# Shaping a nanobody against YbeY, residue by residue

The target is endoribonuclease YbeY from Bacillota, an enzyme involved in ribosomal RNA maturation. The site in question spans several strands, part of a helix and the neighboring loops.

The target sequence, which may be one domain of the protein: MATNNKVEISIEQKEVKIEPGIKLLMRRTCHAVLLGEEFKDKCEIGIRIVNDEIIQELNRVHRNIDEPTDVLSFPIGENGVYEKNPSTGAVILGDIVINAQRVVEQAEKYRHSVQREFAYLTAHSMLHLLGYDHVNGGLEEVRMREKEEAVLTQLGLAKGTNYYMED

The starting binder, a nanobody (VHH): QVQLQESGGGLVQPGGSLRLSCAASGSNFIVAFFGWYRQDPGKGRELVALITLTGFTAYAGSVKGRFTISRDNAKNTVYLEMSSLKPEDTAVYYCNARVVLSGQKPQDFWGQGTQVTVSS

A model of the two together, with the target as the first chain:
């Protein structure tokens, strides 16, 4: 039975133990973003969970910055025009690369759960794959931030509720 | 400025093999994905195979199992290994690249095409 969306997640690092349920949370995050954007087509998304070394090399080539970063996204579509997998008919949205070491560091720094930080970076990257771009000004950045927090709220990971408890 | 240079087309007998190459040249860019498309005379272009920066691949059903796409990110080069070629694979093959320049929107680039002919 073919489902609506395929989110292929690979763990390609050993520096951070990925707790049970993180992959499911990231898939649910992708679904929540797609629903909030009213994206009706079947989608395929690739996610790689990597370390400082792997993402630093991609960041050097992608941004000409030879430093680790927390996430990189590589959209395939532009202006609502997407390539489709000819065998499945699904829209190929693109790739997300998440640095697990930076997730842990940022969760500690910002006093968030690791779960919230993975979900945040996933939601942020999904919006980029869908064509949102905060480089063009403050209004679009505010819209992205609002959409990201709405998704986190849906997932029970809202910041500032004071009732959220990490398991 | 990104330019694509294709090579490797030609005439081959049914059941034969060819390897297509496409190199992207320029400075300060990433190829988010490469695609191989083909076009029969009088028809539109169809996607044959696609490969993303991180190695995700997709194939047309008619070539799955016979064609293999790969890329060398250090050389910004994509390859299409074609085996068990059939007369139906005869077409002009085009390389496509979705390129991301630092701080700019992604742009599509196309090669000029290379002819693949499968006949006795």
């Amino acid at each position: 039975m073919a489902t609506n969306n395929k989110v292929e997640i690979s763990i390609e690092q050993k520096e951070v133990k990925i707790e049970p349920g993180i992959k499911l949370l990231m898939r649910r995050t992708c679904h929540a973003v797609l629903l909030g954007e009213e994206f009706k087509d079947k989608c395929e998304i690739g996610i790689r969970i990597v370390n400082d070394e792997i993402i630093q090399e991609l960041n050097r080539v992608h941004r000409n910055i030879d430093e680790p970063t927390d996430v990189l996204s590589f959209p395939i579509g532009e202006n609502g025009v997407y390539e489709k997998n000819p065998s499945t008919g699904a829209v190929i949205l693109g790739d997300i690369v998440i640095n697990a070491q930076r997730v842990v560091e940022q969760a500690e720094k910002y006093r968030h759960s690791v779960q919230r930080e993975f979900a945040y970076l996933t939601a942020h990257s999904m919006l980029h794959l869908l064509g949102y771009d905060h480089v063009n000004g403050g209004l679009e950045e505010v819209r992205m931030r609002e959409k990201e927090e709405a998704v986190l709220t849906q997932l029970g990971l809202a910041k500032g509720t004071n009732y959220y408890m990490e398991d | 400025q990104v330019q694509l240079q294709e090579s490797g087309g030609g005439l081959v007998q049914p059941g034969g093999s060819l390897r297509l190459s496409c190199a992207a040249s320029g400075s300060n860019f990433i190829v988010a994905f490469f695609g191989w498309y083909r076009q029969d005379p009088g028809k539109g272009r169809e996607l044959v195979a696609l490969i993303t920066l991180t190695g995700f691949t997709a194939y047309a059903g008619s070539v799955k199992g016979r064609f293999t796409i790969s890329r060398d990110n250090a050389k910004n080069t994509v390859y299409l290994e074609m085996s068990s070629l059939k007369p139906e694979d005869t077409a002009v093959y085009y390389c496509n690249a979705r390129v991301v320049l630092s701080g700019q929107k992604p742009q599509d680039f196309w090669g000029q095409g290379t002819q693949v002919t499968v006949s006795s």

Residues are numbered sequentially along each chain, not by an antibody scheme. Every structure and outcome here is a computer prediction, not a measurement. Each round makes one change to the running best and is judged against it.

## 1. What happens when lysine replaces arginine at position 98?

The change p.Arg98Lys falls in the binder's CDR3 loop, where Arg98 hydrogen-bonds to the backbone of target Ile76. The variant is predicted to bind better and becomes the running best.

Lys98 rests against Ile76 instead. Elsewhere, binder Ile30, Phe56 and Pro106 gain contacts with target Leu58, Lys6 and Pro75, respectively. Lysine keeps the positive charge with a smaller tip, which may let the surrounding loops settle closer.

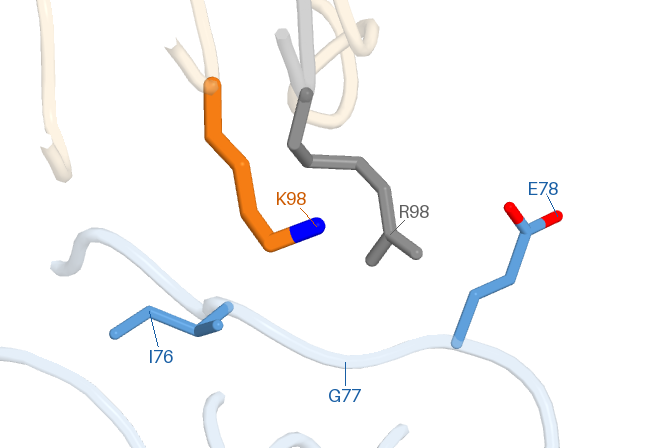
The change p.Arg98Lys, with the old side chain in gray, the new one in orange, and target Ile76, Gly77 and Glu78 in blue. Throughout, dashed lines are the polar contacts of just the one model drawn; some don't hold up in repeat predictions, and the text doesn't count them.

## 2. How does an acid fare at position 102?

Also in CDR3, p.Ser102Glu replaces a serine whose backbone hydrogen-bonds to the backbone of target His62. Predicted affinity is about the same, so the running best keeps its serine.

Glu102 preserves that bond and lies against target His62, Arg63 and Asn64, while binder Pro106 loses touch with target Pro75. The useful interaction here probably belongs to the backbone, which either residue can supply.

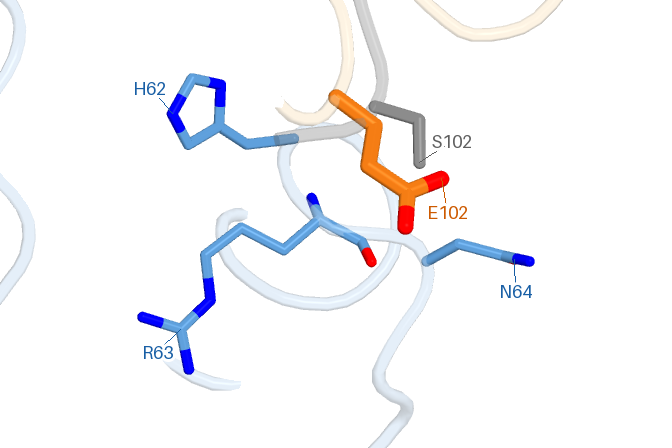
The change p.Ser102Glu beside target His62, Arg63 and Asn64.

## 3. What does valine do at position 98?

With p.Lys98Val, a short, uncharged side chain replaces the CDR3 lysine that leans on target Ile76. This design is predicted to bind far worse and is dropped.

The model cannot place the binder reliably, so there are no new contacts to interpret. Arginine and lysine both offer length and positive charge, and losing either property could be responsible.

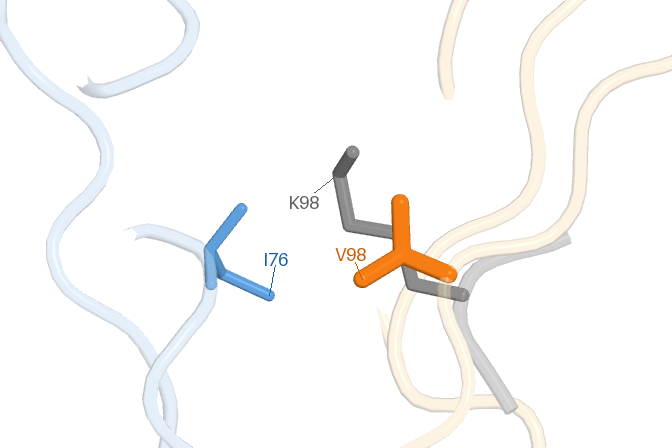
The change p.Lys98Val, shown with target Ile76.

## 4. What comes of a long, basic side chain at position 52?

In CDR2, p.Thr52Arg replaces a threonine that, in the running best, only grazes target Ile76, Ile92 and Asp95. Predicted affinity increases, and Arg52 is carried forward alongside Lys98.

The arginine forms salt bridges with target Glu44 and Asp95, lies against Ile92 and Asp95, and hydrogen-bonds to the backbone of Gly94. Reaching this acidic patch with a positive charge seems to outweigh the losses: binder Leu53 gives up a backbone hydrogen bond to target Asp95, and binder Ala58 parts from target Asn85.

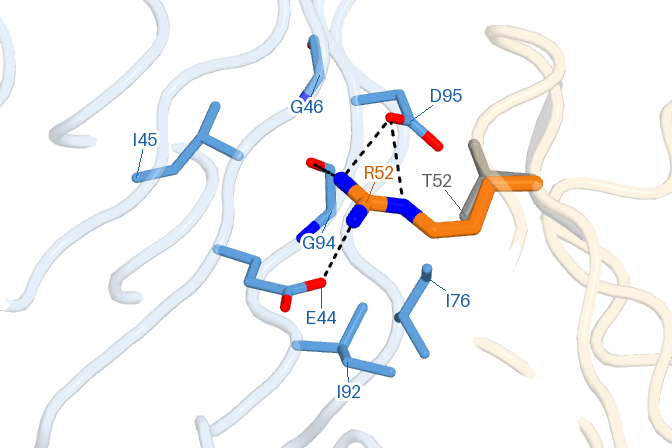
The change p.Thr52Arg among target residues including Glu44, Ile92, Gly94 and Asp95.

## 5. How does a charge compare with a ring at position 56?

The change p.Phe56Lys removes a CDR2 ring that sits against target Glu8 and Glu44. It is predicted to be harmless but brings no gain, and Phe56 stays.

Lys56 touches target Glu8 and forms a salt bridge with it, while binder Leu50 picks up target Pro86. However, the new charge also lies near target Lys6, so attraction and repulsion may roughly cancel.

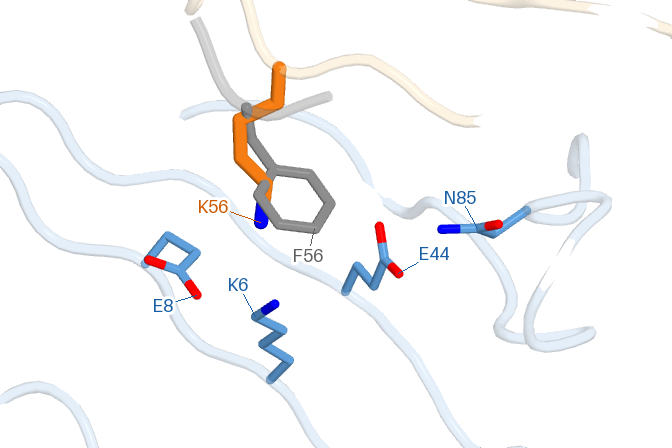
The change p.Phe56Lys with target Lys6, Glu8, Glu44 and Asn85.

## 6. And what about proline there?

The same phenylalanine, in contact with target Glu8 and Glu44, is replaced in p.Phe56Pro. By the model, this variant is less likely to bind, and it is set aside.

Pro56 makes no lasting contact with the target. Its compact ring probably cannot reach the surface that phenylalanine and lysine both touch, and its restricted backbone may also strain CDR2.

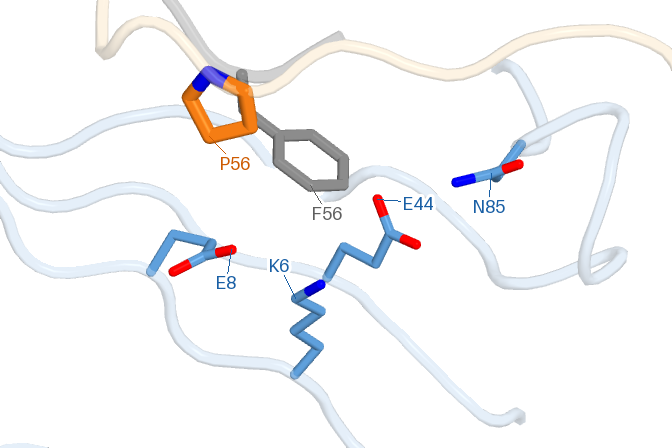
The change p.Phe56Pro near target Lys6, Glu8, Glu44 and Asn85.

## 7. How much does the ring at position 59 matter?

At the end of CDR2, p.Tyr59Asn shrinks a tyrosine that just brushes target Pro86 and Ser87. The design is predicted to bind about as well as before, leaving the running best unchanged.

Asn59 skims the same residues just as lightly. The ring apparently contributes little to the interface, so little is lost with it.

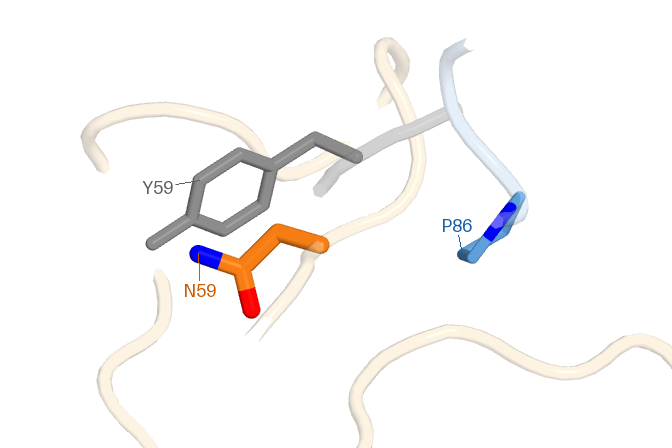
The change p.Tyr59Asn next to target Pro86.

## 8. What does a polar side chain do at position 53?

The change p.Leu53Gln puts an amide where a CDR2 leucine meets target Phe74. Predicted affinity decreases, and the change is discarded.

Gln53 still touches Phe74, and binder Tyr59 gains a backbone hydrogen bond to target Ser87, so the contacts alone do not explain the decline. A plausible cause is that the amide sheds water to sit beside a hydrophobic ring without gaining a hydrogen-bond partner.

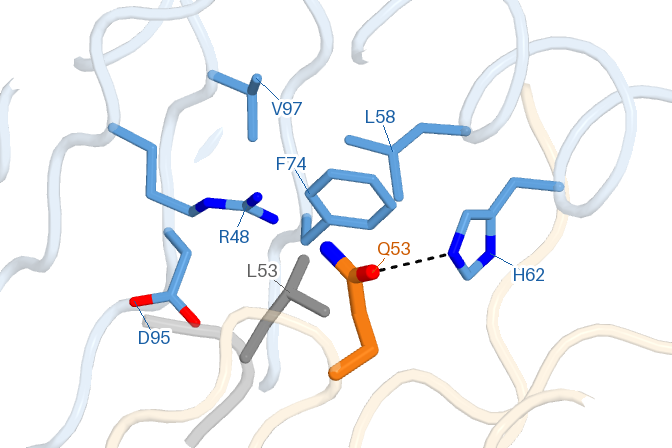
The change p.Leu53Gln among target residues including Phe74, Asp95 and Val97.

## 9. How does tyrosine compare with arginine at position 52?

In p.Arg52Tyr, an aromatic ring replaces the CDR2 arginine that pairs with target Glu44 and Asp95, touches Ile92 and bonds to the Gly94 backbone. The change is predicted to be very harmful, so Arg52 remains.

No trustworthy arrangement of the complex emerges. Tyrosine cannot form the salt bridges, but neither could the original threonine, so the bulk and stiffness of the ring may add to the penalty.

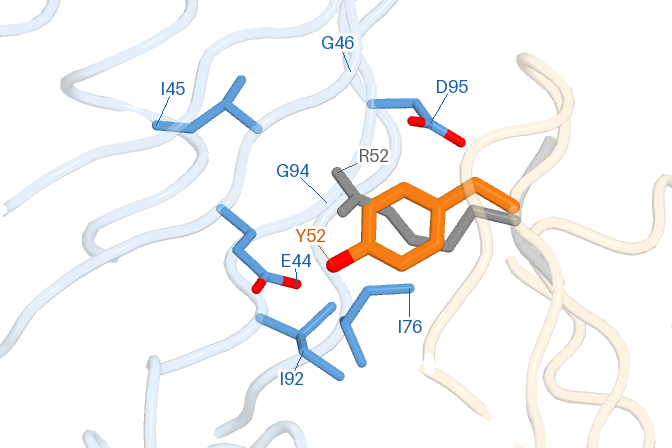
The change p.Arg52Tyr with target residues including Glu44, Ile92, Gly94 and Asp95.

## 10. What does an aromatic ring do at position 53?

With p.Leu53Phe, the CDR2 leucine lying against target Phe74 gives way to a larger hydrophobic residue. Predicted affinity holds roughly level, and the change is not kept.

Phe53 reaches target Phe74, Asp95 and Val97, and the CDR1 contacts rearrange. Binder Ile30 trades target His62 and Phe74 for Glu57, binder Val31 gains target Val61 and Phe74, and binder Phe33 loses target Glu83. These gains and losses appear to balance.

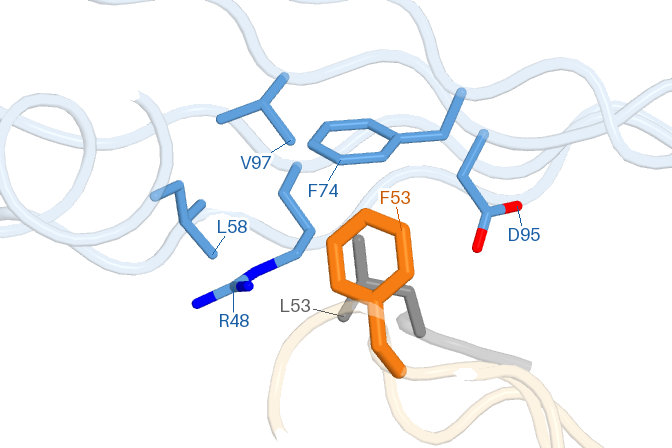
The change p.Leu53Phe beside target Arg48, Leu58, Phe74, Asp95 and Val97.

## 11. How does methionine fare at position 56?

The change p.Phe56Met substitutes a flexible chain for the CDR2 ring touching target Glu8 and Glu44. By the model, the design is about as likely to bind as the running best, which stays in place.

Met56 contacts target Lys6 and Glu8, and binder Ala58 regains target Asn85. Since phenylalanine, lysine and methionine perform alike and proline trails them, this position probably needs reach or an unconstrained backbone more than any particular chemistry.

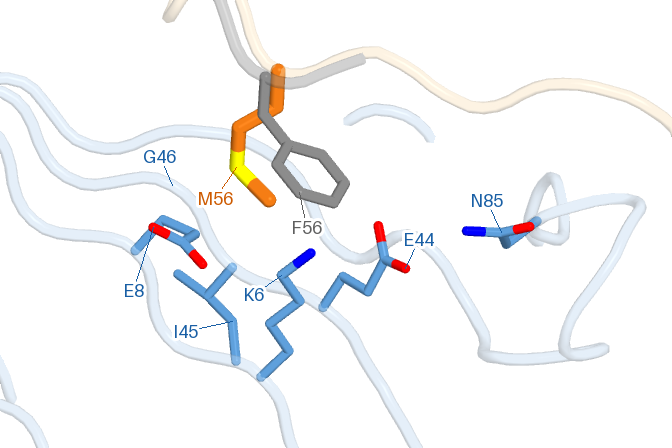
The change p.Phe56Met near target residues including Lys6, Glu8 and Glu44.

## 12. What happens with serine at position 98?

In the running best, the CDR3 lysine replaced by p.Lys98Ser touches target Ile76 and Glu83 and forms a salt bridge with the latter. The variant is predicted to bind worse, and Lys98 is retained.

Ser98 has no consistent partner, and the binder shifts on the target. Binder Arg52 and Phe56 gain target Ile76 and Ile47, respectively. Meanwhile, binder Tyr37 loses its hydrogen bond to target Glu83, and binder Ile30 and Leu50 separate from target Phe74 and Ile92. Together with the valine result, this suggests that a long, positive side chain here helps hold the binder in position.

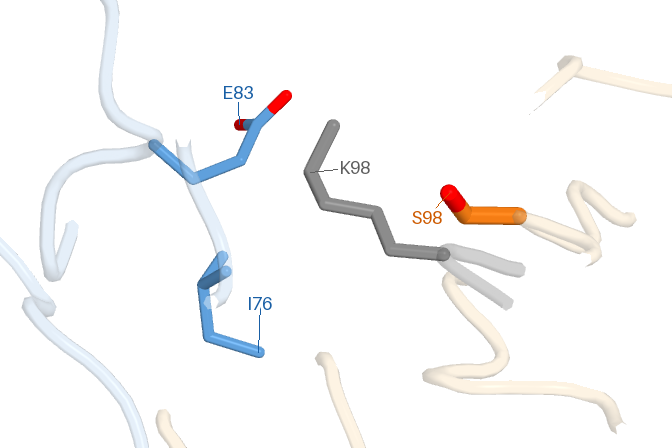
The change p.Lys98Ser with target Ile76 and Glu83.

## 13. What does a smaller hydrophobic residue do at position 53?

The change p.Leu53Val shortens the CDR2 side chain that rests on target Phe74. The design is predicted to bind far better and becomes the running best.

Val53 keeps the Phe74 contact and recovers the backbone hydrogen bond to target Asp95 lost in round 4. Binder Val31 gains target Val61 and His62, binder Ile30 moves from target His62 and Phe74 to Glu57, and binder Phe33 lets go of target Glu83.

Much of that CDR1 rearrangement also occurs with Phe53, without benefit. The likelier explanation is that valine stays hydrophobic, unlike glutamine, while being compact enough to let the loop approach Asp95.

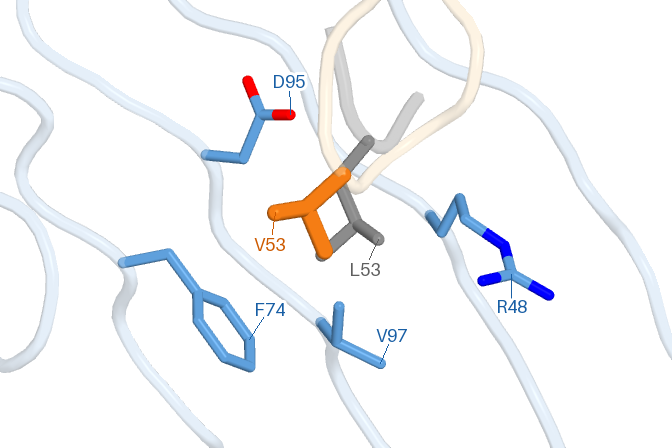
The change p.Leu53Val beside target Arg48, Phe74, Asp95 and Val97.

## 14. How does threonine compare with tyrosine at position 59?

The change p.Tyr59Thr alters a CDR2 residue that now makes a backbone hydrogen bond to target Ser87. It is predicted to be harmless, with no advantage, so Tyr59 stays.

Thr59 makes the same bond, and binder Ala58 gains contact with target Asn85. As with asparagine, the identity of this side chain seems to matter little.

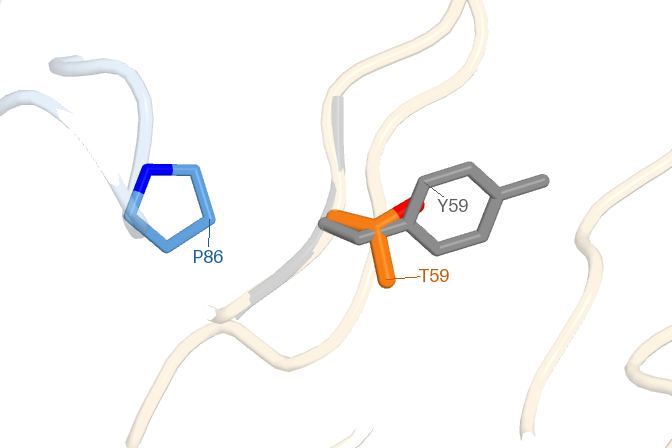
The change p.Tyr59Thr alongside target Pro86.

## 15. What happens when leucine replaces the ring at position 33?

In CDR1, p.Phe33Leu replaces a phenylalanine nestled against target Phe74, Ile76, Gly94 and Asp95. Predicted affinity decreases sharply, and the change is rejected.

Leu33 reaches only Ile76. Binder Thr54 also loses its contact with target Ile47 and its backbone hydrogen bond to Asp95, and binder Lys98 comes off target Ile76, although binder Arg52 gains target Ile92. The broad, flat ring probably fills a space that leucine cannot, supporting its neighbors as it does so.

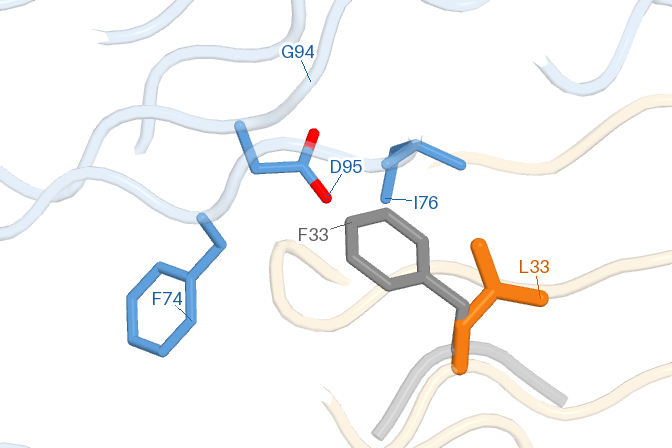
The change p.Phe33Leu among target Phe74, Ile76, Gly94 and Asp95.

## The resulting design

The overall best comes from round 13. It carries p.Thr52Arg, p.Leu53Val and p.Arg98Lys, has a confidently modelled interface, and is predicted to bind far better than the starting nanobody.

Its sequence: QVQLQESGGGLVQPGGSLRLSCAASGSNFIVAFFGWYRQDPGKGRELVALIRVTGFTAYAGSVKGRFTISRDNAKNTVYLEMSSLKPEDTAVYYCNAKVVLSGQKPQDFWGQGTQVTVSS

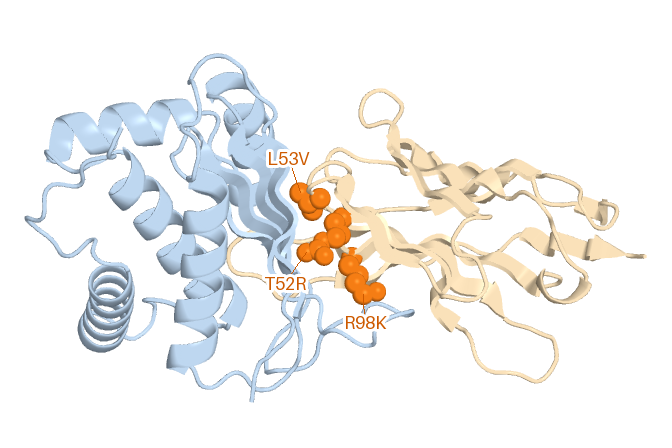
The whole final complex, with the target in pale blue, the binder in pale orange, and the side chains that differ from the start as orange spheres.

## What YbeY wants from a binder

The predictions favor a snug hydrophobic center flanked by long, positive side chains. At the center, binder position 33 does better with phenylalanine than leucine against target Phe74 and Ile76, while position 53 prefers a compact valine beside Phe74. On the flanks, binder Arg52 pairs with target Glu44 and Asp95, and binder Lys98 lies along target Ile76 and pairs with Glu83.

Binder Ile30 and Val31 cover the target helix, binder Thr54 hydrogen-bonds to target Asp95, and framework Tyr37 bonds to target Glu83, though no round tests these residues. Binder positions 56, 59 and 102 are more forgiving: 56 accepts several long side chains, while 59 and 102 seem to work mainly through backbone bonds. Extra contacts there bring no predicted gain.

The predictions argue against short, uncharged residues at binder position 98, tyrosine at 52, a polar amide at 53, proline at 56 and giving up the ring at 33.